# Nanobody variants against macaque non-secretory ribonuclease

The target is non-secretory ribonuclease from Macaca fascicularis.

Target sequence: KPGQFTWAQWFEIQHINMTSGQCTNAMQVINNYQRRCKNQNTFLLTTFADVVHVCGNPSMPCPSNTSLNNCHHSGVQVPLIHCNLTTPSRRISNCRYTQTTANKYYIVACNNSDPVRDPPQYPVVPVHLDRII

Starting nanobody, numbered sequentially along the chain: EVQVVESGGGLVQPGGSLRLSCAASGFTSGEGSGHIAWYRQAPGNQHERVAIIAGWGEAFYPDSVKGRFTISRDNAKNTGYLQMNSLKSEDTAVYYCARSGPIRGTGIGREYWGQGTQVTVSS

Predicted structure:
Amino acid sequence: KPGQFTWAQWFEIQHINMTSGQCTNAMQVINNYQRRCKNQNTFLLTTFADVVHVCGNPSMPCPSNTSLNNCHHSGVQVPLIHCNLTTPSRRISNCRYTQTTANKYYIVACNNSDPVRDPPQYPVVPVHLDRII
Amino acid sequence: EVQVVESGGGLVQPGGSLRLSCAASGFTSGEGSGHIAWYRQAPGNQHERVAIIAGWGEAFYPDSVKGRFTISRDNAKNTGYLQMNSLKSEDTAVYYCARSGPIRGTGIGREYWGQGTQVTVSS
């Protein structure tokens, strides 16, 4: 996570704010911030507020680490785009991706928002996309 | 200041049609090209997203409205539209438009919502 962002802001950059319908273009934003080409990434075609609402669903153990119990199931399927790195490169602008569109459920981890840097209307925010199912 | 205003709601008989508009103002150059989404909420129910259209024009719908509702956008006017056909009594709700935050990445987490427009489907 780049230090200038909260976990919620970084979640939004990685998983909500898809800047192009083409993964090769959209992934440049993420890759430039983290200064390397991410191997795979999922963009959820939904709103940040909708994912915040999912944080209010019943908590469950996180599939990726069952010792954590701050995960929440979306309860509905959303359209999403999977981006998969096919052509890695030392020059970030040369990395190329394929994309797959699907309609699936998701599981997010949620935490208390940053009281200084996050919007005050959202006391609990998504911080990690744990699983697509 | 960004403002989002919904319009086009009203009373309609079952089987009828309505077209909602979502006009936005106050965006700077390059803002407003994000996603537009329509939500609805009836008393006692959770909110439901009924349509989303990406900045590049691809649209998605839940099964509850697929085939009956069509979302579109006119980026030159900063306006989104929801065409609702074959309306049923269960479509009665307040409909809200949400506009996603900036494309550029600064000011992240901003979503702009209108005040809502009432749609009532009743004989």

All structures and changes in binding described here are computed predictions, not measurements.

## 1. Positions 56 and 104

What happens when the nanobody takes W to F at position 56, in CDR2, and R to V at position 104, in CDR3?

Prediction: The variant ranks lower, so the starting design remains the parent sequence. In the parent, the broad indole ring of W56 lies against target M18, S20 and G21, while R104 only grazes target Y33. The variant cannot be placed reliably on the target, leaving no new contacts to compare. A smaller ring may cover the patch less well, but either edit could be responsible.

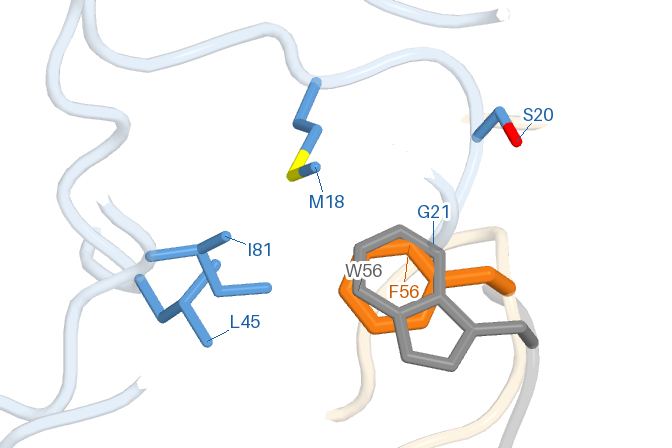
W to F at position 56, with the old side chain in gray, the new one in orange, and target residues including M18, S20 and G21 in blue. Only one of the repeated predictions is pictured each time, with dashes for its possible hydrogen bonds; the text goes by what most predictions agree on, which may be fewer bonds.

## 2. Position 100

How does S to R at position 100, in CDR3, affect the design?

Prediction: This variant is predicted to bind far better and becomes the parent sequence. The short serine has no lasting contact with the target. Arginine forms a salt bridge with target E12, rests against I16 and hydrogen-bonds to N17. Its long stem and positively charged tip appear well suited to a patch that combines nonpolar, acidic and polar groups.

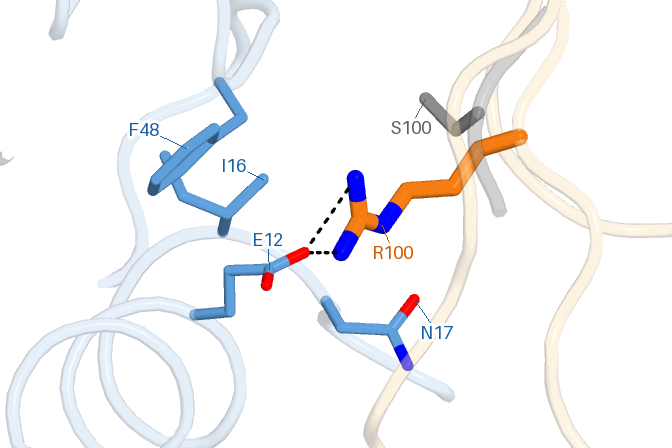
S to R at position 100, with target E12, I16, N17 and F48.

## 3. Positions 32 and 102

What follows from G to I at position 32, in CDR1, together with P to F at position 102, in CDR3?

Prediction: The pair ranks higher, and both edits are carried forward. Position 32 makes no stable contact before or after. F102 brushes target M18, where proline had no steady partner, and binder I108 loses a contact with target I13. These small differences do not explain the gain, and neither edit can be credited alone.

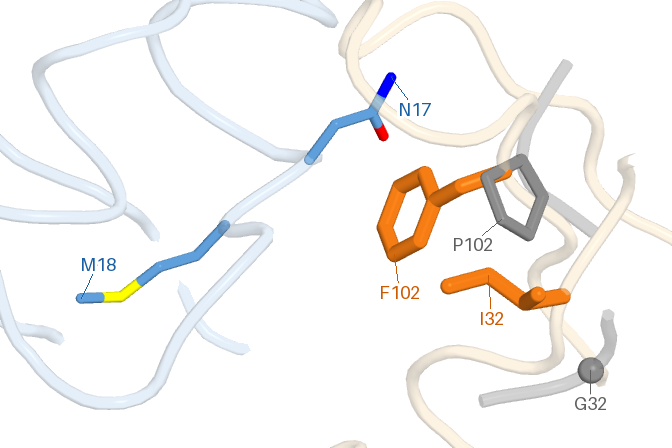
P to F at position 102 and G to I at position 32, with target N17 and M18.

## 4. Positions 100 and 106

Where does a variant rank with R to H at position 100 and T to L at position 106, both in CDR3?

Prediction: It ranks about level with the parent sequence, which is retained. Histidine gives up the salt bridge to target E12 and the packing against I16, but keeps a hydrogen bond to N17 and also packs against it. The salt bridge thus seems dispensable in this combination. Position 106 hydrogen-bonds to target Y33 through its backbone, which leucine can do as threonine does.

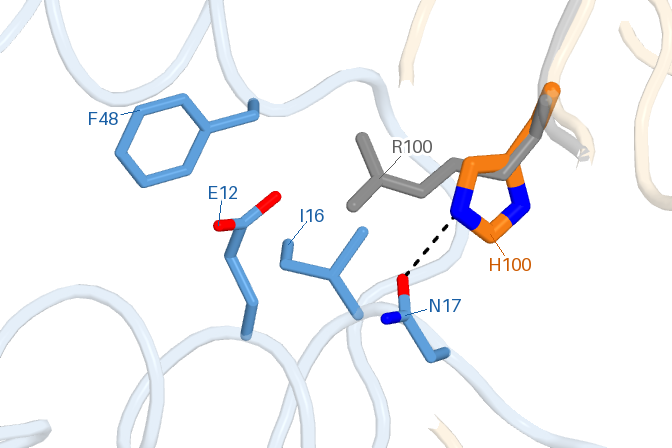
R to H at position 100, beside target E12, I16, N17 and F48.

## 5. Positions 100 and 108

What is the effect of R to Y at position 100 with I to L at position 108, also in CDR3?

Prediction: Far worse binding is predicted, and neither edit is kept. Y100 leaves arginine's partners, target E12, I16 and N17, to pack against and hydrogen-bond with T47. L108 adds target I13 to the existing contact with F5. Despite some new hydrogen bonds elsewhere, binder R49 loses its salt bridge to target D50 and its hydrogen bond to T46. The rigid tyrosine ring may disturb the wider interface, although this pair does not isolate it.

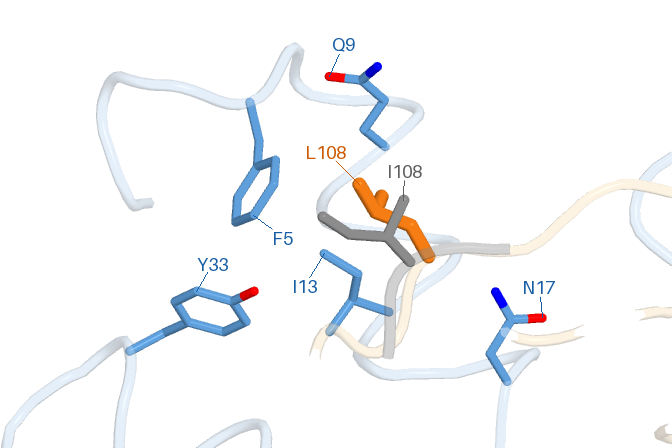
I to L at position 108, with target residues including F5, Q9 and I13.

## 6. Positions 33 and 108

How does the design fare with S to P at position 33, in CDR1, and I to L at position 108?

Prediction: It ranks slightly higher, and both edits enter the parent sequence. Where I108 meets only target F5, the differently branched leucine lies against F5, Q9 and I13. Binder F102 also settles against target M18. Neither serine nor proline at position 33 holds a target contact. Broader packing by leucine is a plausible cause, though proline could contribute by stiffening its loop.

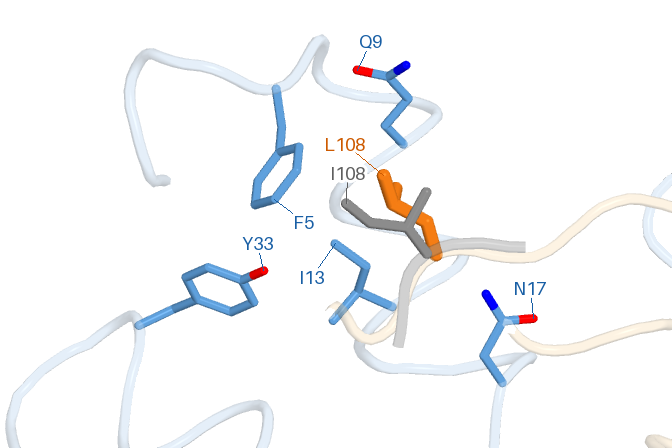
I to L at position 108, among target F5, Q9, I13, N17 and Y33.

## 7. Positions 60 and 111

What comes of F to L at position 60, in CDR2, combined with E to Q at position 111, in CDR3?

Prediction: The variant ranks far lower and is set aside. F60 spans target L45, P79 and T101, whereas leucine reaches only P79. E111 lies against target T47 and F48 and hydrogen-bonds to the backbone of F48 and A49; glutamine maintains no contact. The nanobody also shifts, and its Y39 loses contacts with target T47 and D50. A carboxylate suits the exposed backbone NH groups at the start of a helix, so losing that charge may matter alongside losing the ring.

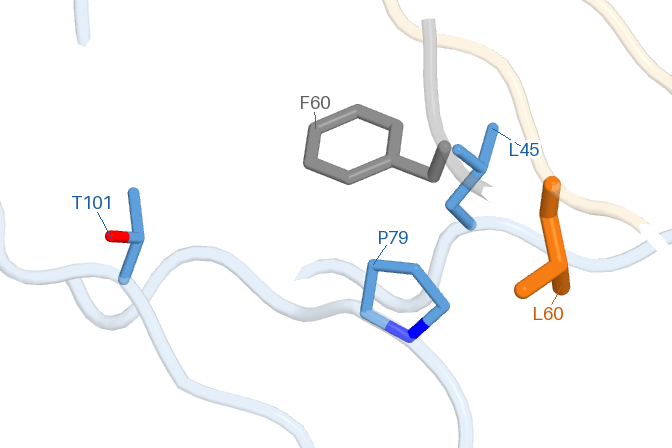
F to L at position 60, with target L45, P79 and T101.

## 8. Positions 52 and 111

What happens with I to V at position 52, in CDR2, and E to Y at position 111?

Prediction: This pair is predicted to bind far worse, so the parent sequence stands. In the parent, I52 sits against target L45 and T46, and E111 engages T47, F48 and A49. No dependable arrangement emerges for the variant complex. Valine shortens a packing side chain and tyrosine replaces a carboxylate with a bulky ring, so either could be at fault.

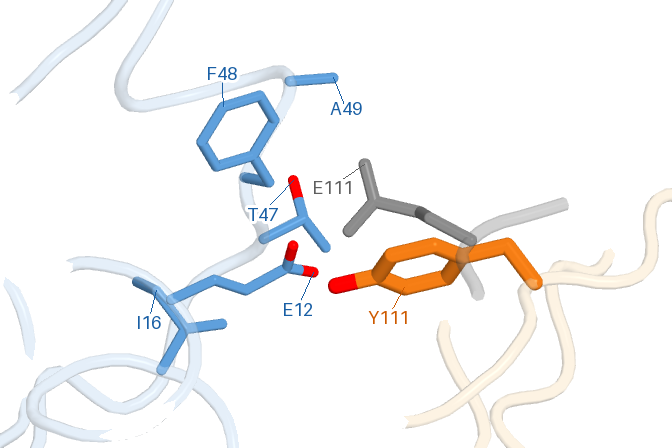
E to Y at position 111, with target residues including T47, F48 and A49.

## 9. Positions 59 and 100

How do A to T at position 59, in CDR2, and R to Y at position 100 change the ranking?

Prediction: The variant ranks far lower, and both edits are dropped. Position 59 has no regular target partner in either form. Y100 retains contact with target I16 and N17, but a hydrogen bond replaces the salt bridge to E12. Among other rearrangements, binder Y39 loses its hydrogen bond to target D50. Both tyrosine variants at position 100 fare badly while the histidine variant holds level, suggesting a problem of size or shape beyond lost charge. Each, however, carries a second edit.

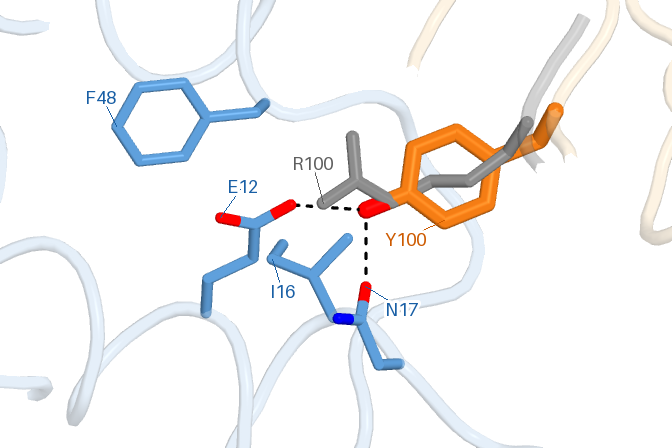
R to Y at position 100, with target E12, I16, N17 and F48.

## 10. Position 55

What does G to S at position 55, in CDR2, do?

Prediction: Predicted binding is about the same, and the parent sequence keeps glycine. Glycine has no steady contact, and serine only skims target M18 and T19. Binder R49 gains packing against target V78, while R100 and F102 lose theirs against target I16 and M18, respectively. The small gains and losses may cancel.

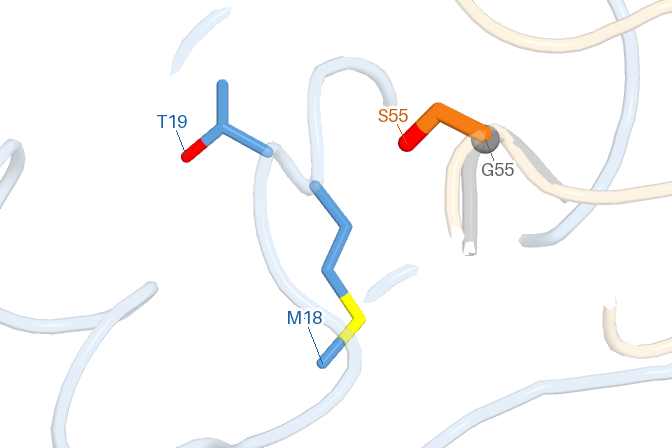
G to S at position 55, near target M18 and T19.

## 11. Position 60

Where does V in place of F leave the design, that is, F to V at position 60?

Prediction: It ranks far lower, so phenylalanine stays. Valine still meets target L45 and P79 but misses T101. In the binder's framework, Y39 loses its packing against target T47, and H47 loses its contacts with target D50 and H53. This single edit suggests that the ring helps seat the neighboring framework as well as covering its own patch.

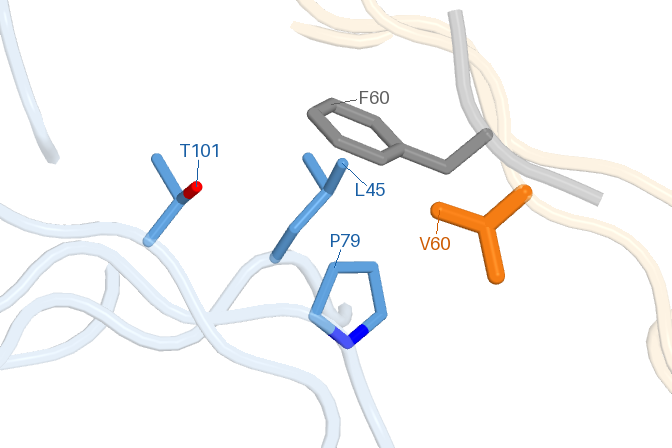
F to V at position 60, beside target L45, P79 and T101.

## 12. Position 101

What is the outcome of G to V at position 101, in CDR3?

Prediction: The variant is predicted to bind slightly better and becomes the parent sequence. Neither residue touches the target consistently, so contacts do not account for the result. Valine may restrict the loop between binder R100 and F102, since it permits fewer backbone shapes than glycine.

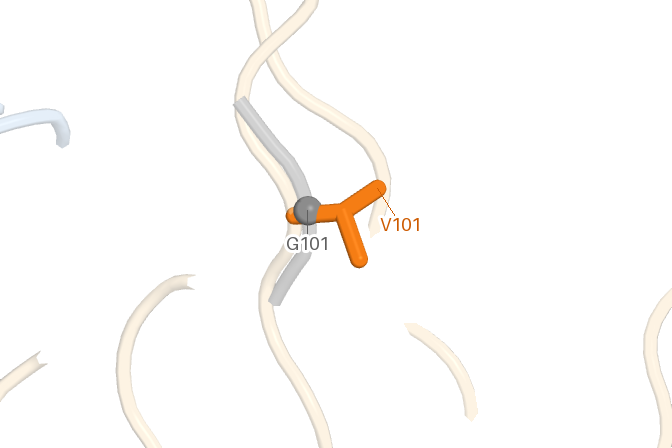
G to V at position 101, with no target residue close enough to be drawn.

## 13. Position 58

How does the design respond to E to V at position 58, in CDR2?

Prediction: Its rank is essentially unchanged, and the edit is not kept. Neither glutamate nor valine has a lasting target partner, which may be why removing the charge matters little. Binder R49 loses its hydrogen bond to target T46 without an evident cost.

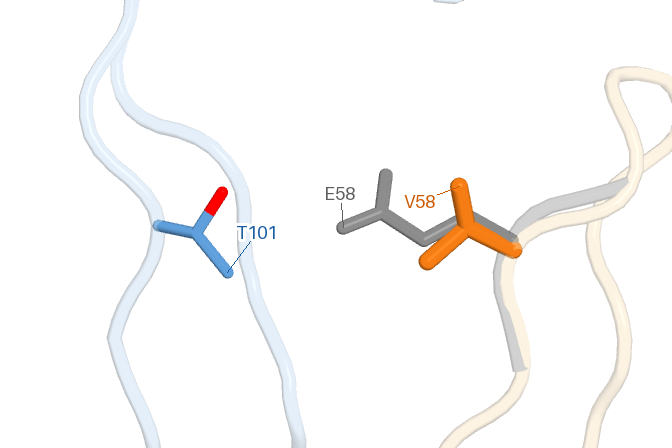
E to V at position 58, with target T101.

## 14. Position 102

What follows from F to G at position 102?

Prediction: The variant ranks about the same, and the parent sequence is unchanged. F102 by now lies against target N17, M18 and T19, and glycine gives up all of this. Meanwhile, binder R100 adds packing against target E12, and the backbones of binder L108 and G109 gain hydrogen bonds to target N17 and E12, respectively. These adjustments along CDR3 may make up for the missing ring.

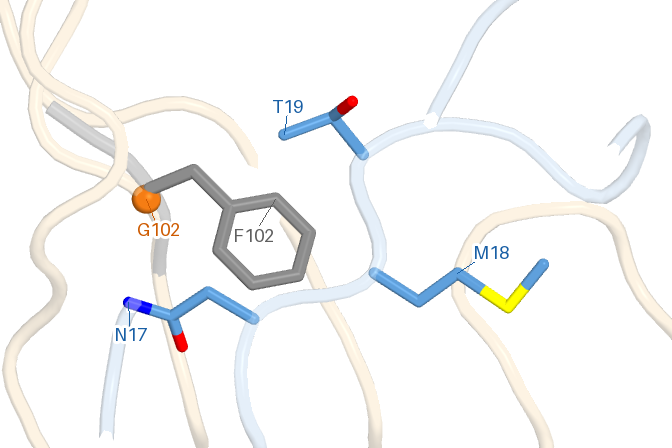
F to G at position 102, with target N17, M18 and T19.

## 15. Position 102

What about F to L at position 102?

Prediction: Little change in binding is predicted, and phenylalanine is retained. Leucine keeps the packing against target N17 and T19 but not M18, and binder Y39 and R49 lose their hydrogen bonds to target T46. With phenylalanine, leucine and glycine all ranking alike, this position appears tolerant of very different sizes.

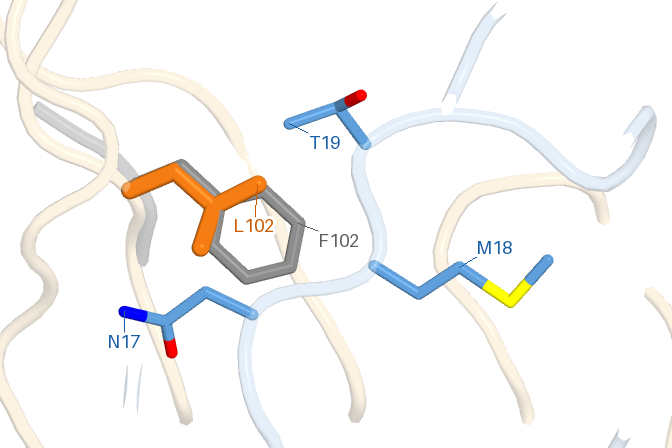
F to L at position 102, beside target N17, M18 and T19.

## 16. Position 60

How does F to I at position 60 compare with the parent sequence?

Prediction: The variant is predicted to bind far worse and is not carried forward. Like valine, isoleucine contacts target L45 and P79 but loses T101. Binder W56 gains target L45, yet Y39 loses contacts with target T46 and T47, and binder H47 loses its hydrogen bond to target D50. Hydrophobicity alone seems insufficient here; the reach and flat face of the ring probably matter.

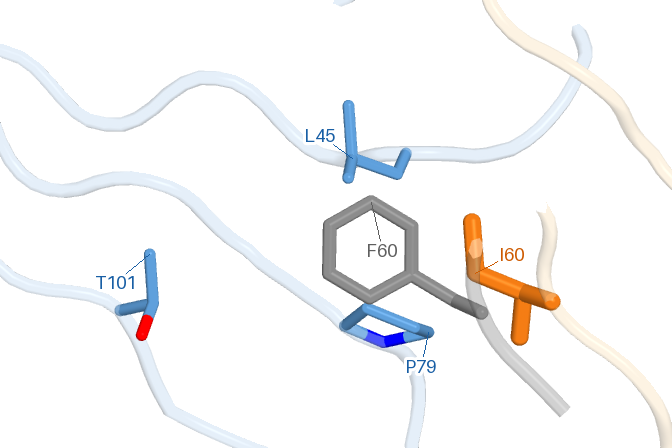
F to I at position 60, with target L45, P79 and T101.

## What this target wants from a binder

The best design overall is variant 12, which ranks far higher than the start and has a confidently predicted interface. It carries G to I at position 32, S to P at position 33, S to R at position 100, G to V at position 101, P to F at position 102 and I to L at position 108.

Final sequence: EVQVVESGGGLVQPGGSLRLSCAASGFTSGEIPGHIAWYRQAPGNQHERVAIIAGWGEAFYPDSVKGRFTISRDNAKNTGYLQMNSLKSEDTAVYYCARRVFIRGTGLGREYWGQGTQVTVSS

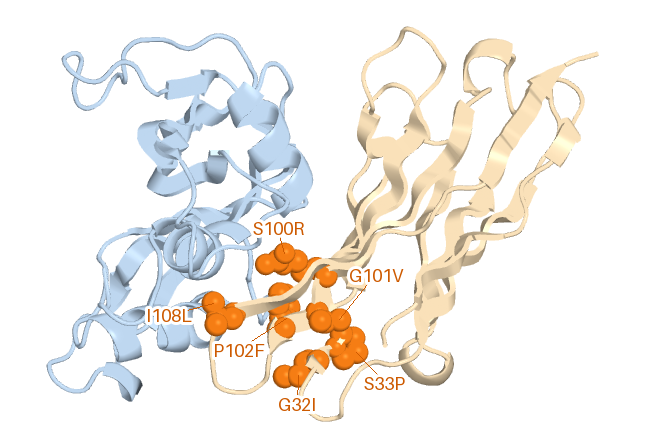
The final complex, with the target in pale blue, the nanobody in pale orange and the side chains that differ from the start as orange spheres.

In CDR3, the predictions favor arginine at position 100, reaching target E12, I16 and N17, with histidine a possible alternative. They favor glutamate at position 111, facing the backbone of target F48 and A49, and mildly favor leucine at position 108, against target F5, Q9 and I13. Both of those preferences rest on paired edits. Valine at position 101 helps slightly without a steady contact.

In CDR2, the clearest preference is for phenylalanine at position 60, across target L45, P79 and T101. Binder I52 and W56 supply further nonpolar packing, although neither is varied alone. The binder's framework adds Y39, H47 and R49 as polar partners for target D50, and W113 against target T47 and A49; no variant edits these residues.

The predictions argue against smaller aliphatic side chains at position 60 and, less directly, against tyrosine at position 100 or replacing glutamate at position 111. Binder positions 55, 58 and 102 tolerate the single edits tried, so an extra contact there need not mean better predicted binding.